The target is a DUF427 domain-containing protein from Methylobacteriaceae. Its site is a largely hydrophobic surface of strands and loops.

Target sequence: MAADGRTLKVVHRASGTVLAEGPTGWGMTRFDGGIYIRRRHLVGGTFSVGIVPGLCVYKGFYLSLDYTPPDGPVERALGWIYVVPNPLLPFIWYRVAVPKDHPALDCIA

Starting nanobody sequence: QVQLQESGGGLVQAGSSLRLACAATGSISSFNVLGWYRQAPGKQRGMVAIITKGGSTFYADSVKGRFTISRDNAKNTVYLQMNSLKPEDTATYYCHAVRIDSSSYNLDVKTYWGQGTQVTVSS

Computed backbone of the complex, before any changes:
């Protein structure tokens, strides 16, 4: 986990919405293909619990999250949330996560 | 607000069965995840069994085929049926619940833990 202090933005490409913005590190953590976002850094649109649960033997049990931009269609299963986390990975607990490399998203440092 | 109270633990011989119950002071039908966790001395608390709002179940490999999680929404209770108990099942067992309010702008995640019930399996 790197804490370099630079601001990271996650932009929903189709709508232009900044869905998350905050400092790289504890607030916006890059880990294992995802960006784990403290709730206070979620700034545009809404996430809701999707249909599909999953288990990662390393990271724990998660639920999928759907994303709805303020004025566009839902992006199904764009993110996830670990609700039974590995106690050794506190920076993922109950955080909204989105993929670092996804066609719907631009991640701008 | 919501309180979780476990019951049904005890001291049993290897090969015995126990049924744990976790009673909630409020409705359990709204919880996205209900589950049982256990912690033995000197070890991390680990998942034993989970049941989702939609009825999907997940088990730790060490308990598959021996333990069954279920829920009774009318009684606001989640159960863990533990069969063929082994000494390595000895632990404090905790009930766990997660509710996610997706109507809020920044997702409101509430988690609840019970106080635990001791299960001791002697050889």
């Amino acid at each position: 986990m790197a804490a370099d202090g630079r601001t990271l933005k996650v932009v929903h490409r189709a709508s232009g919405t900044v869905l998350a913005e905050g400092p790289t590190g504890w607030g916006m953590t890059r880990f294992d293909g995802g960006i784990y976002i403290r709730r206070r850094h979620l700034v545009g649109g809404t996430f809701s619990v999707g249909i599909v649960p999953g288990l990662c033997v390393y990271k724990g049990f998660y639920l999928s999250l759907d994303y709805t931009p303020p004025d566009g269609p839902v992006e199904r299963a764009l993110g996830w949330i670990y609700v039974v986390p590995n106690p050794l990975l506190p920076f993922i607990w109950y955080r909204v996560a989105v993929p670092k490399d996804h066609p719907a998203l631009d991640c701008i440092a | 607000q919501v309180q979780l109270q476990e019951s049904g633990g005890g001291l049993v011989q290897a090969g015995s069965s126990l049924r744990l119950a976790c009673a909630a002071t409020g409705s359990i039908s709204s919880f996205n995840v209900l589950g049982w966790y256990r912690q033995a001395p000197g070890k991390q608390r680990g998942m034993v069994a989970i049941i989702t709002k939609g009825g999907s179940t997940f088990y730790a490999d060490s308990v598959k085929g021996r333990f069954t999680i279920s829920r009774d929404n009318a009684k606001n209770t989640v159960y863990l049926q533990m069969n063929s108990l082994k000494p390595e099942d000895t632990a404090t067992y905790y009930c766990h619940a997660v509710r996610i309010d997706s109507s809020s702008y920044n997702l409101d995640v509430k988690t609840y833990w019970g106080q635990g019930t001791q299960v001791t399996v002697s050889s």

All structures and binding effects here are computed, and none has been checked by experiment. Each step mutates the template, the best design so far. Numbering runs sequentially along each chain, without an antibody scheme. Mutated residues are the binder's, and the residues they touch are the target's.

What happens with I50→F, L107→K and V109→Q?

In CDR2, I50 rests on target F61 and V84. In CDR3, L107 meets F47, L65 and V96 and hydrogen-bonds through its backbone to R39, while V109 touches Y94. Predicted binding is far weaker, with no reliable pose. Burying polar groups at hydrophobic contacts may be costly.

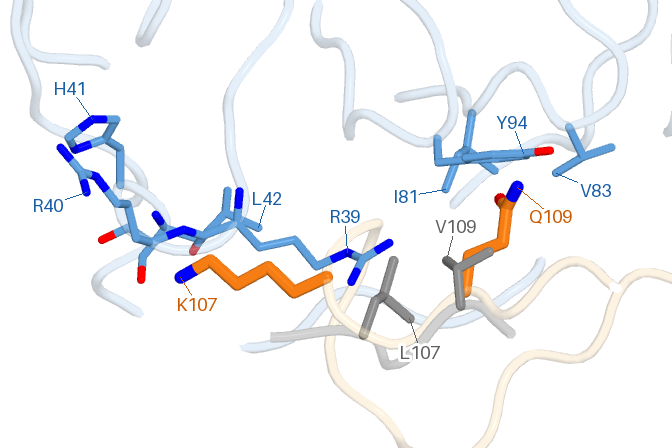
L107→K and V109→Q are overlaid on the earlier pose near target R39 and Y94, with old side chains gray, new ones orange and target residues blue. These views use one predicted model apiece and draw its polar contacts as dashes; some don't hold up in repeat predictions, and the text doesn't count them.

What do L34→I, Y105→R and V109→I do?

L34 in CDR1 has no stable contact, Y105 in CDR3 grazes target L42, and V109 touches Y94. Computed binding is about unchanged, so the template stays. I34 remains uninvolved, R105 brushes G45 and T46, and I109 adds R39 and I81. Position 109 seems to tolerate a slightly larger aliphatic group.

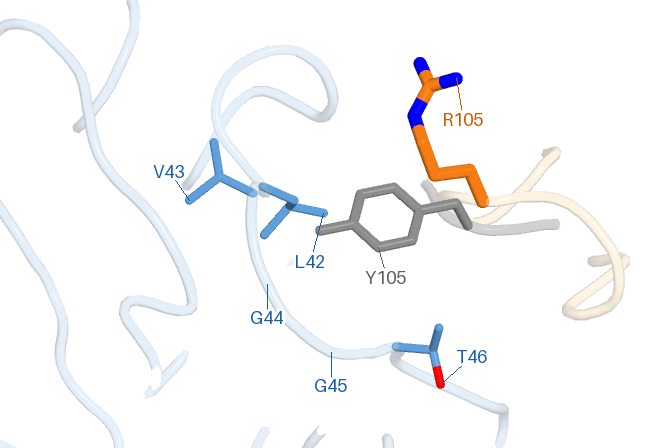
Y105→R is shown beside target L42, G45 and T46.

How do F58→D, S103→P, Y105→V and T111→D fare?

F58 in CDR2 covers target P53 and F61. In CDR3, S103 has no lasting contact, Y105 grazes L42 and T111 touches Y94. The modelled interface improves greatly, making this the template. D111 hydrogen-bonds to Y94, V105 meets V43, P103 brushes T46 and D58 keeps only F61. Pairing carboxylate with tyrosine and valine with valine plausibly helps, though no mutation is isolated.

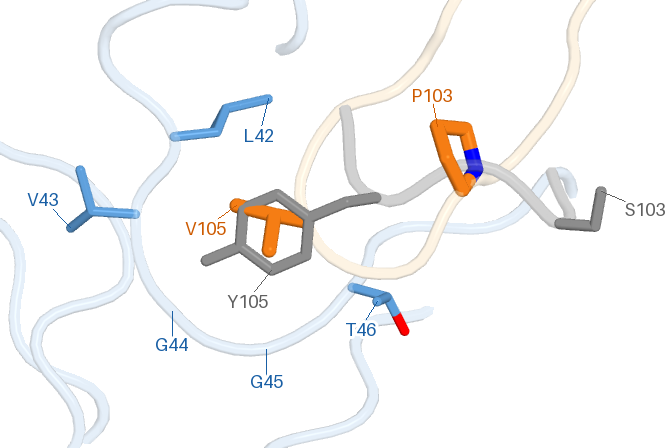
Y105→V and S103→P appear with target V43 and T46.

What follows from H96→Y, S102→T, P103→H and D108→W, all in CDR3?

H96 touches target P85 and hydrogen-bonds to Y94, while S102 touches S48 and bonds to the F47 backbone. P103 grazes T46, and D108 grazes R39. The set is predicted to be very harmful, leaving no dependable pose. Bulkier groups may disrupt both hydrogen bonds.

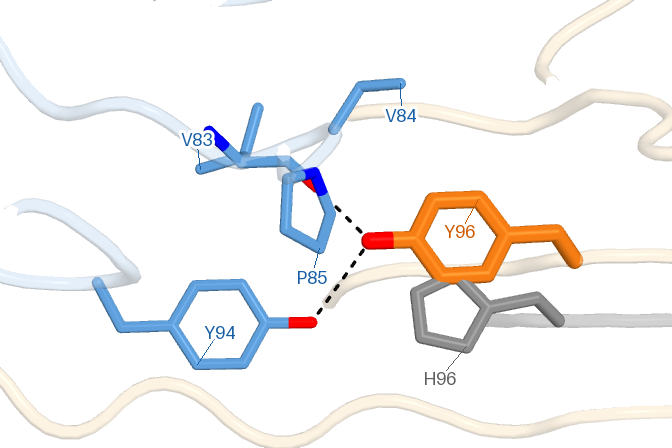
H96→Y is drawn near target P85 and Y94.

What about D58→W, V105→M and V109→Y?

These positions contact target F61, V43 and Y94, respectively. Computed binding goes down sharply, and the binder's placement becomes uncertain. Every replacement is larger, so crowding is a possible cause.

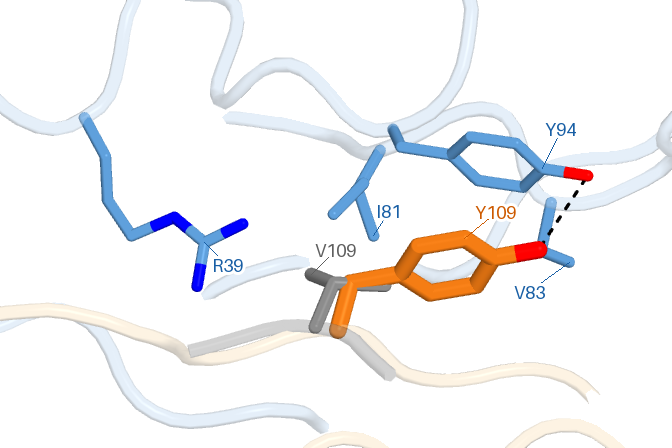
V109→Y appears with target R39, I81 and Y94.

How does the template respond to V33→W, S102→Q and D111→Y?

V33 in CDR1 touches target V83, while S102 and D111 hydrogen-bond to the F47 backbone and Y94, respectively. This variant is predicted to bind much worse and has no convincing pose. The longer side chains may not fit where short ones make these contacts.

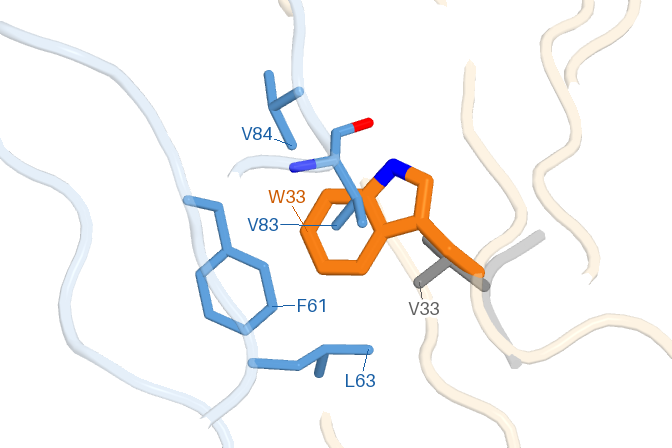
V33→W is shown among target F61, L63 and V83.

What comes of H96→Y, V98→L, V105→Y and V109→Q?

CDR3 residues H96, V98 and V109 gather around target Y94, H96 also touches P85, and V105 meets V43. The modelled interface deteriorates severely, with no clear placement. Disturbed packing and hydrogen bonding around Y94 could be responsible.

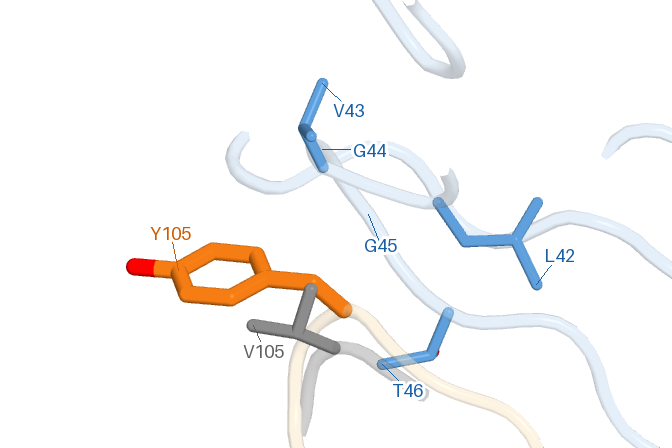
V105→Y is drawn beside target L42 and V43.

What is the effect of S56→K and S104→P?

S56 in CDR2 skims target P53, and S104 in CDR3 skims G45 and T46. The pair is predicted to be harmless but brings no clear gain, so it is not kept. K56 lies against G54 and F61, and the P104 backbone bonds to T46. These added contacts do not explain the flat result.

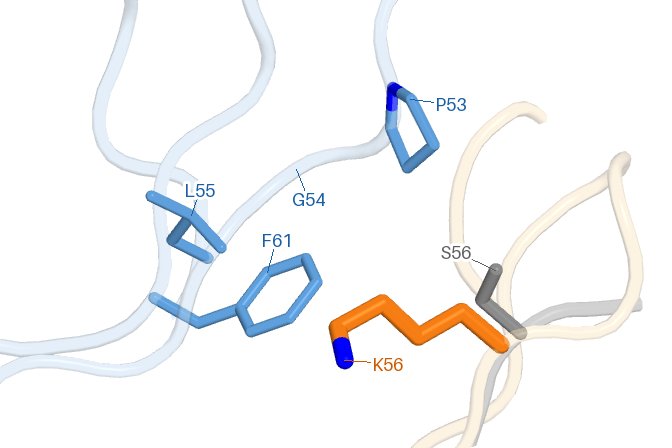
S56→K appears with target P53, G54 and F61.

How do V33→W and S102→H turn out?

V33 rests on target V83, and S102 contacts S48 and the F47 backbone. Predicted binding is much weaker, and no trustworthy pose emerges. Either new ring may be too large for its space.

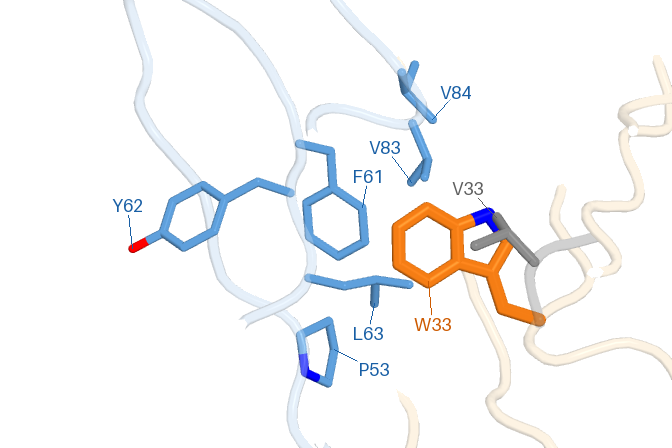
V33→W is shown near target F61, L63 and V83.

What changes with N32→T, S102→Q and V105→N?

N32 in CDR1 grazes target V49 and L63, S102 bonds to the F47 backbone, and V105 touches V43. Computed binding goes down steeply, leaving the pose unresolved. Glutamine may overshoot serine's hydrogen bond, and polar asparagine may suit V43 poorly.

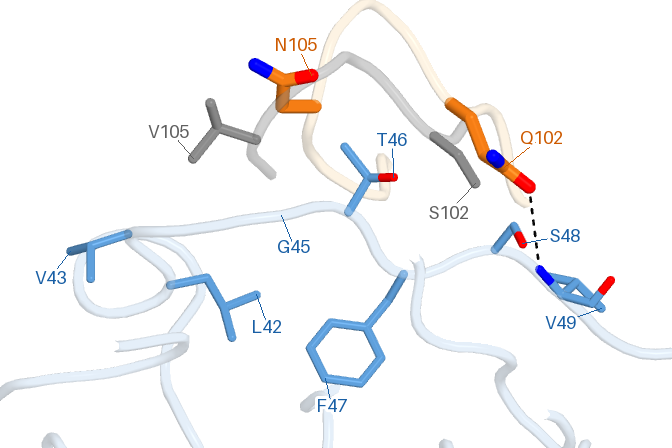
S102→Q and V105→N appear with target V43, F47 and S48.

Where do S56→R, S104→N, D108→R and V109→Y lead?

V109 sits against target Y94. The other contacts are light: S56 with P53, S104 with G45 and T46, and D108 with R39. The combination is predicted to be very harmful, and its pose is unreliable. R108 might repel target R39, or Y109 might be too bulky.

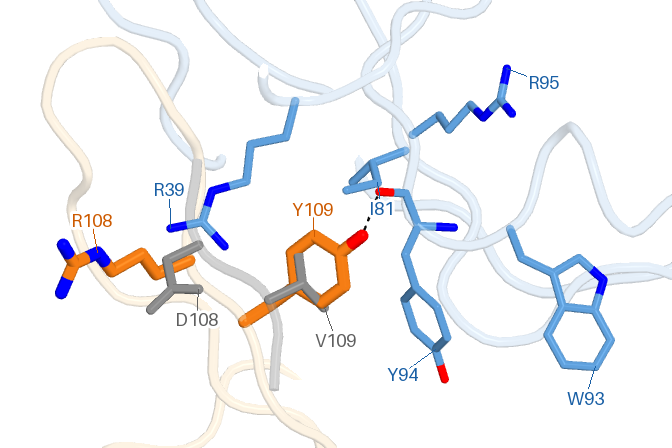
V109→Y and D108→R are drawn near target R39 and Y94.

What if the mutations are I100→Y and P103→Y?

I100 in CDR3 nestles against target V49 and I81, and P103 brushes T46. The design is predicted to bind far worse, without a settled pose. Tyrosine may overfill the aliphatic patch, or losing proline may loosen the loop.

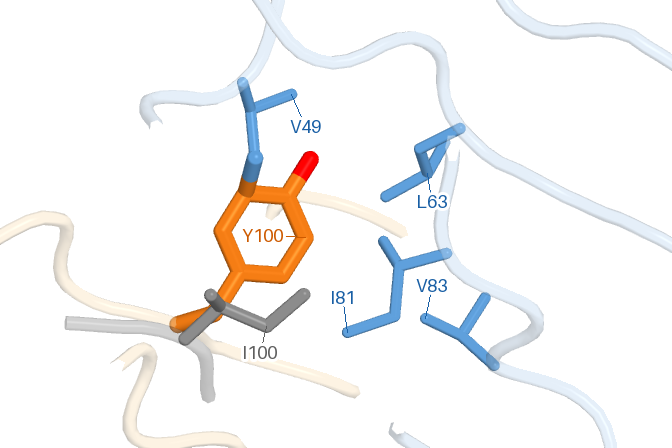
I100→Y is shown with target V49 and I81.

What results from V105→R and D111→T?

V105 touches target V43, and D111 hydrogen-bonds to Y94. The modelled interface deteriorates greatly. R105 and T111 still touch those partners, but position 111 loses its hydrogen bond, and binder S102 loses its bond to F47. These losses probably matter, though the two mutations' effects cannot be separated.

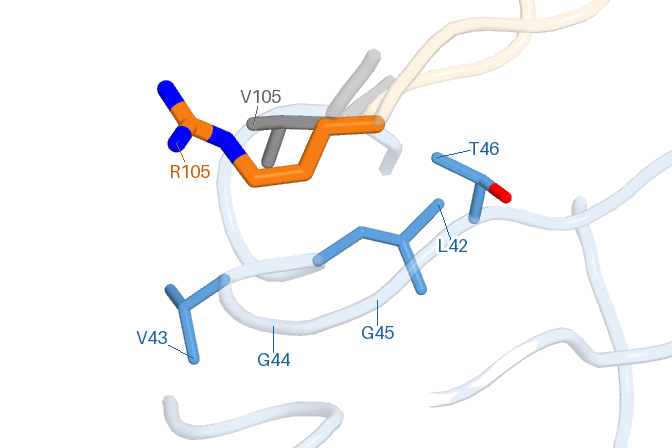
V105→R appears beside target V43 and G44.

How do T52→S, D58→G, S104→D and L107→E play out?

In CDR2, T52 and D58 contact target F61. S104 skims G45 and T46, and L107 sits among F47, L65 and V96. Predicted binding is far weaker, with no credible placement. Charge in leucine's hydrophobic patch and thinner packing on F61 are plausible causes.

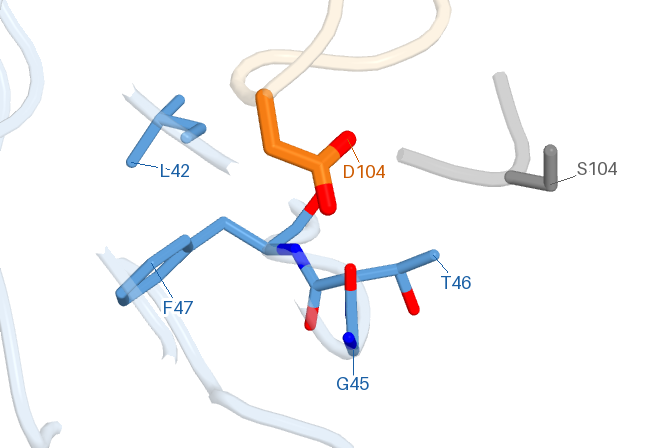
S104→D is overlaid on the earlier pose near target G45 and T46.

What about S56→K with N106→G?

S56 grazes target P53, and N106 in CDR3 grazes R39 and L42. Computed binding goes up, and this becomes the template. K56 meets G54 and F61, and G106 forms backbone-to-backbone hydrogen bonds with G45 and F47. The backbones of binder P103 and S104 also bond to T46. Lacking a side chain, glycine may let the loop approach the strand, although it is never tested alone.

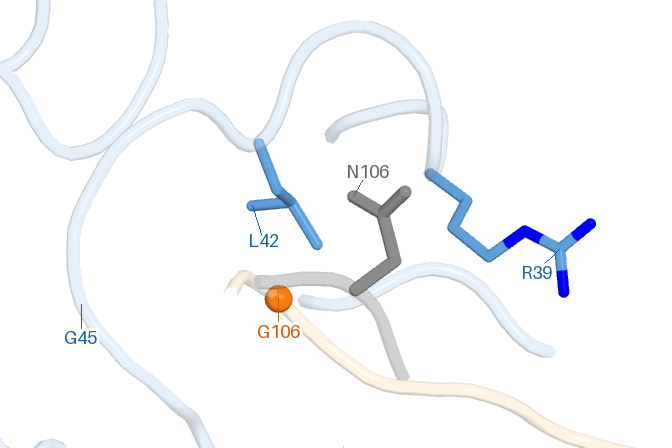
N106→G is drawn with target R39, L42 and G45.

What do I100→F, S104→H, V105→M and D111→F do?

I100 touches target V49 and V105 touches V43, while the S104 backbone bonds to T46 and D111 to Y94. The variant is predicted to bind much worse and cannot be placed reliably. Phenylalanine cannot make aspartate's hydrogen bond, and the added bulk may displace CDR3.

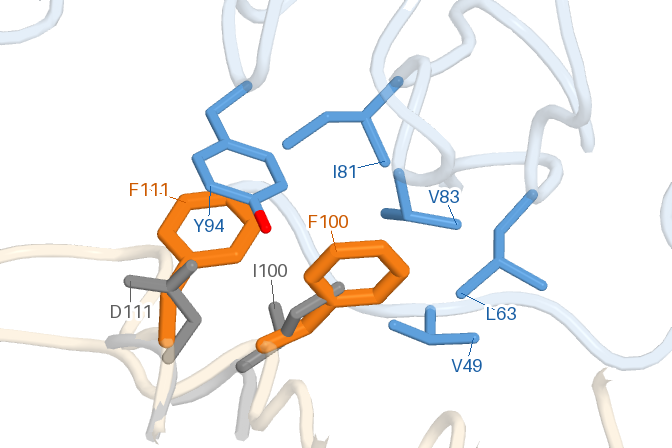
I100→F and D111→F are overlaid on the earlier pose near target V49 and Y94.

What happens with F31→I, I50→L and S104→P?

F31 in CDR1 has no stable contact, I50 touches target F61 and V84, and the S104 backbone bonds to T46. Predicted binding is stronger, and all three are kept. I31 remains uninvolved, L50 retains only F61, and P104 just brushes G45 and T46. Binder H96 regains target P85, while K56 and D58 lose target G54 and C56. The contacts do not readily explain the gain, though proline may stiffen the loop.

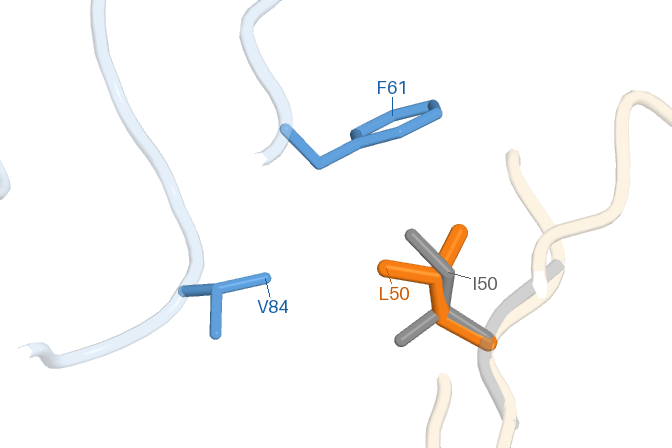
I50→L is shown beside target F61 and V84.

The best design overall carries F31→I, I50→L, S56→K, F58→D, S103→P, S104→P, Y105→V, N106→G and T111→D. It is predicted to bind far better than the start, with a confidently modelled interface.

Final sequence: QVQLQESGGGLVQAGSSLRLACAATGSISSINVLGWYRQAPGKQRGMVALITKGGKTDYADSVKGRFTISRDNAKNTVYLQMNSLKPEDTATYYCHAVRIDSPPVGLDVKDYWGQGTQVTVSS

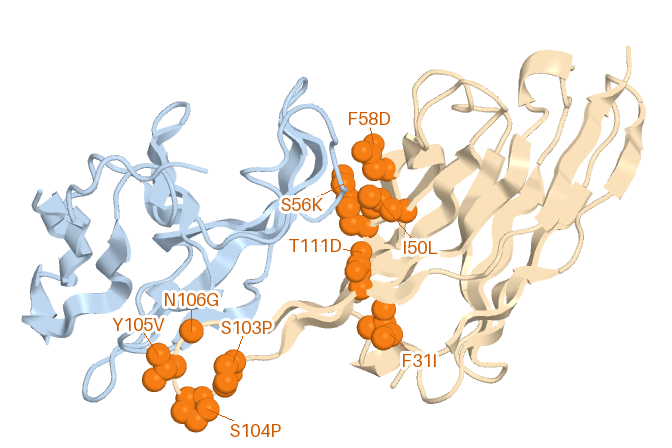
The whole complex shows the target in pale blue and the binder in pale orange, with side chains that differ from the start as orange spheres.

The predictions favor a CDR3 lying close along target G45 to F47, with hydrogen bonds from a small S102 and the backbones of P103 and G106. They favor aliphatic groups on the hydrophobic patches: binder I100 on target V49, V105 on V43, and L107 on F47, L65 and V96. Target Y94 takes packing from binder V98 and V109 and hydrogen bonds from H96 and D111, while binder D108 forms a salt bridge with target R39. Outside CDR3, binder L50, T52, K56 and D58 surround target F61, and binder V33, Y37 and M47 cover target V83 to P85.

Because mutations come in groups, warnings about single positions are tentative. The predictions disfavor sets that put charge at binder position 107, aromatic rings at 33, 100 or 109, or anything larger than serine at 102, as well as sets that give up H96 or D111.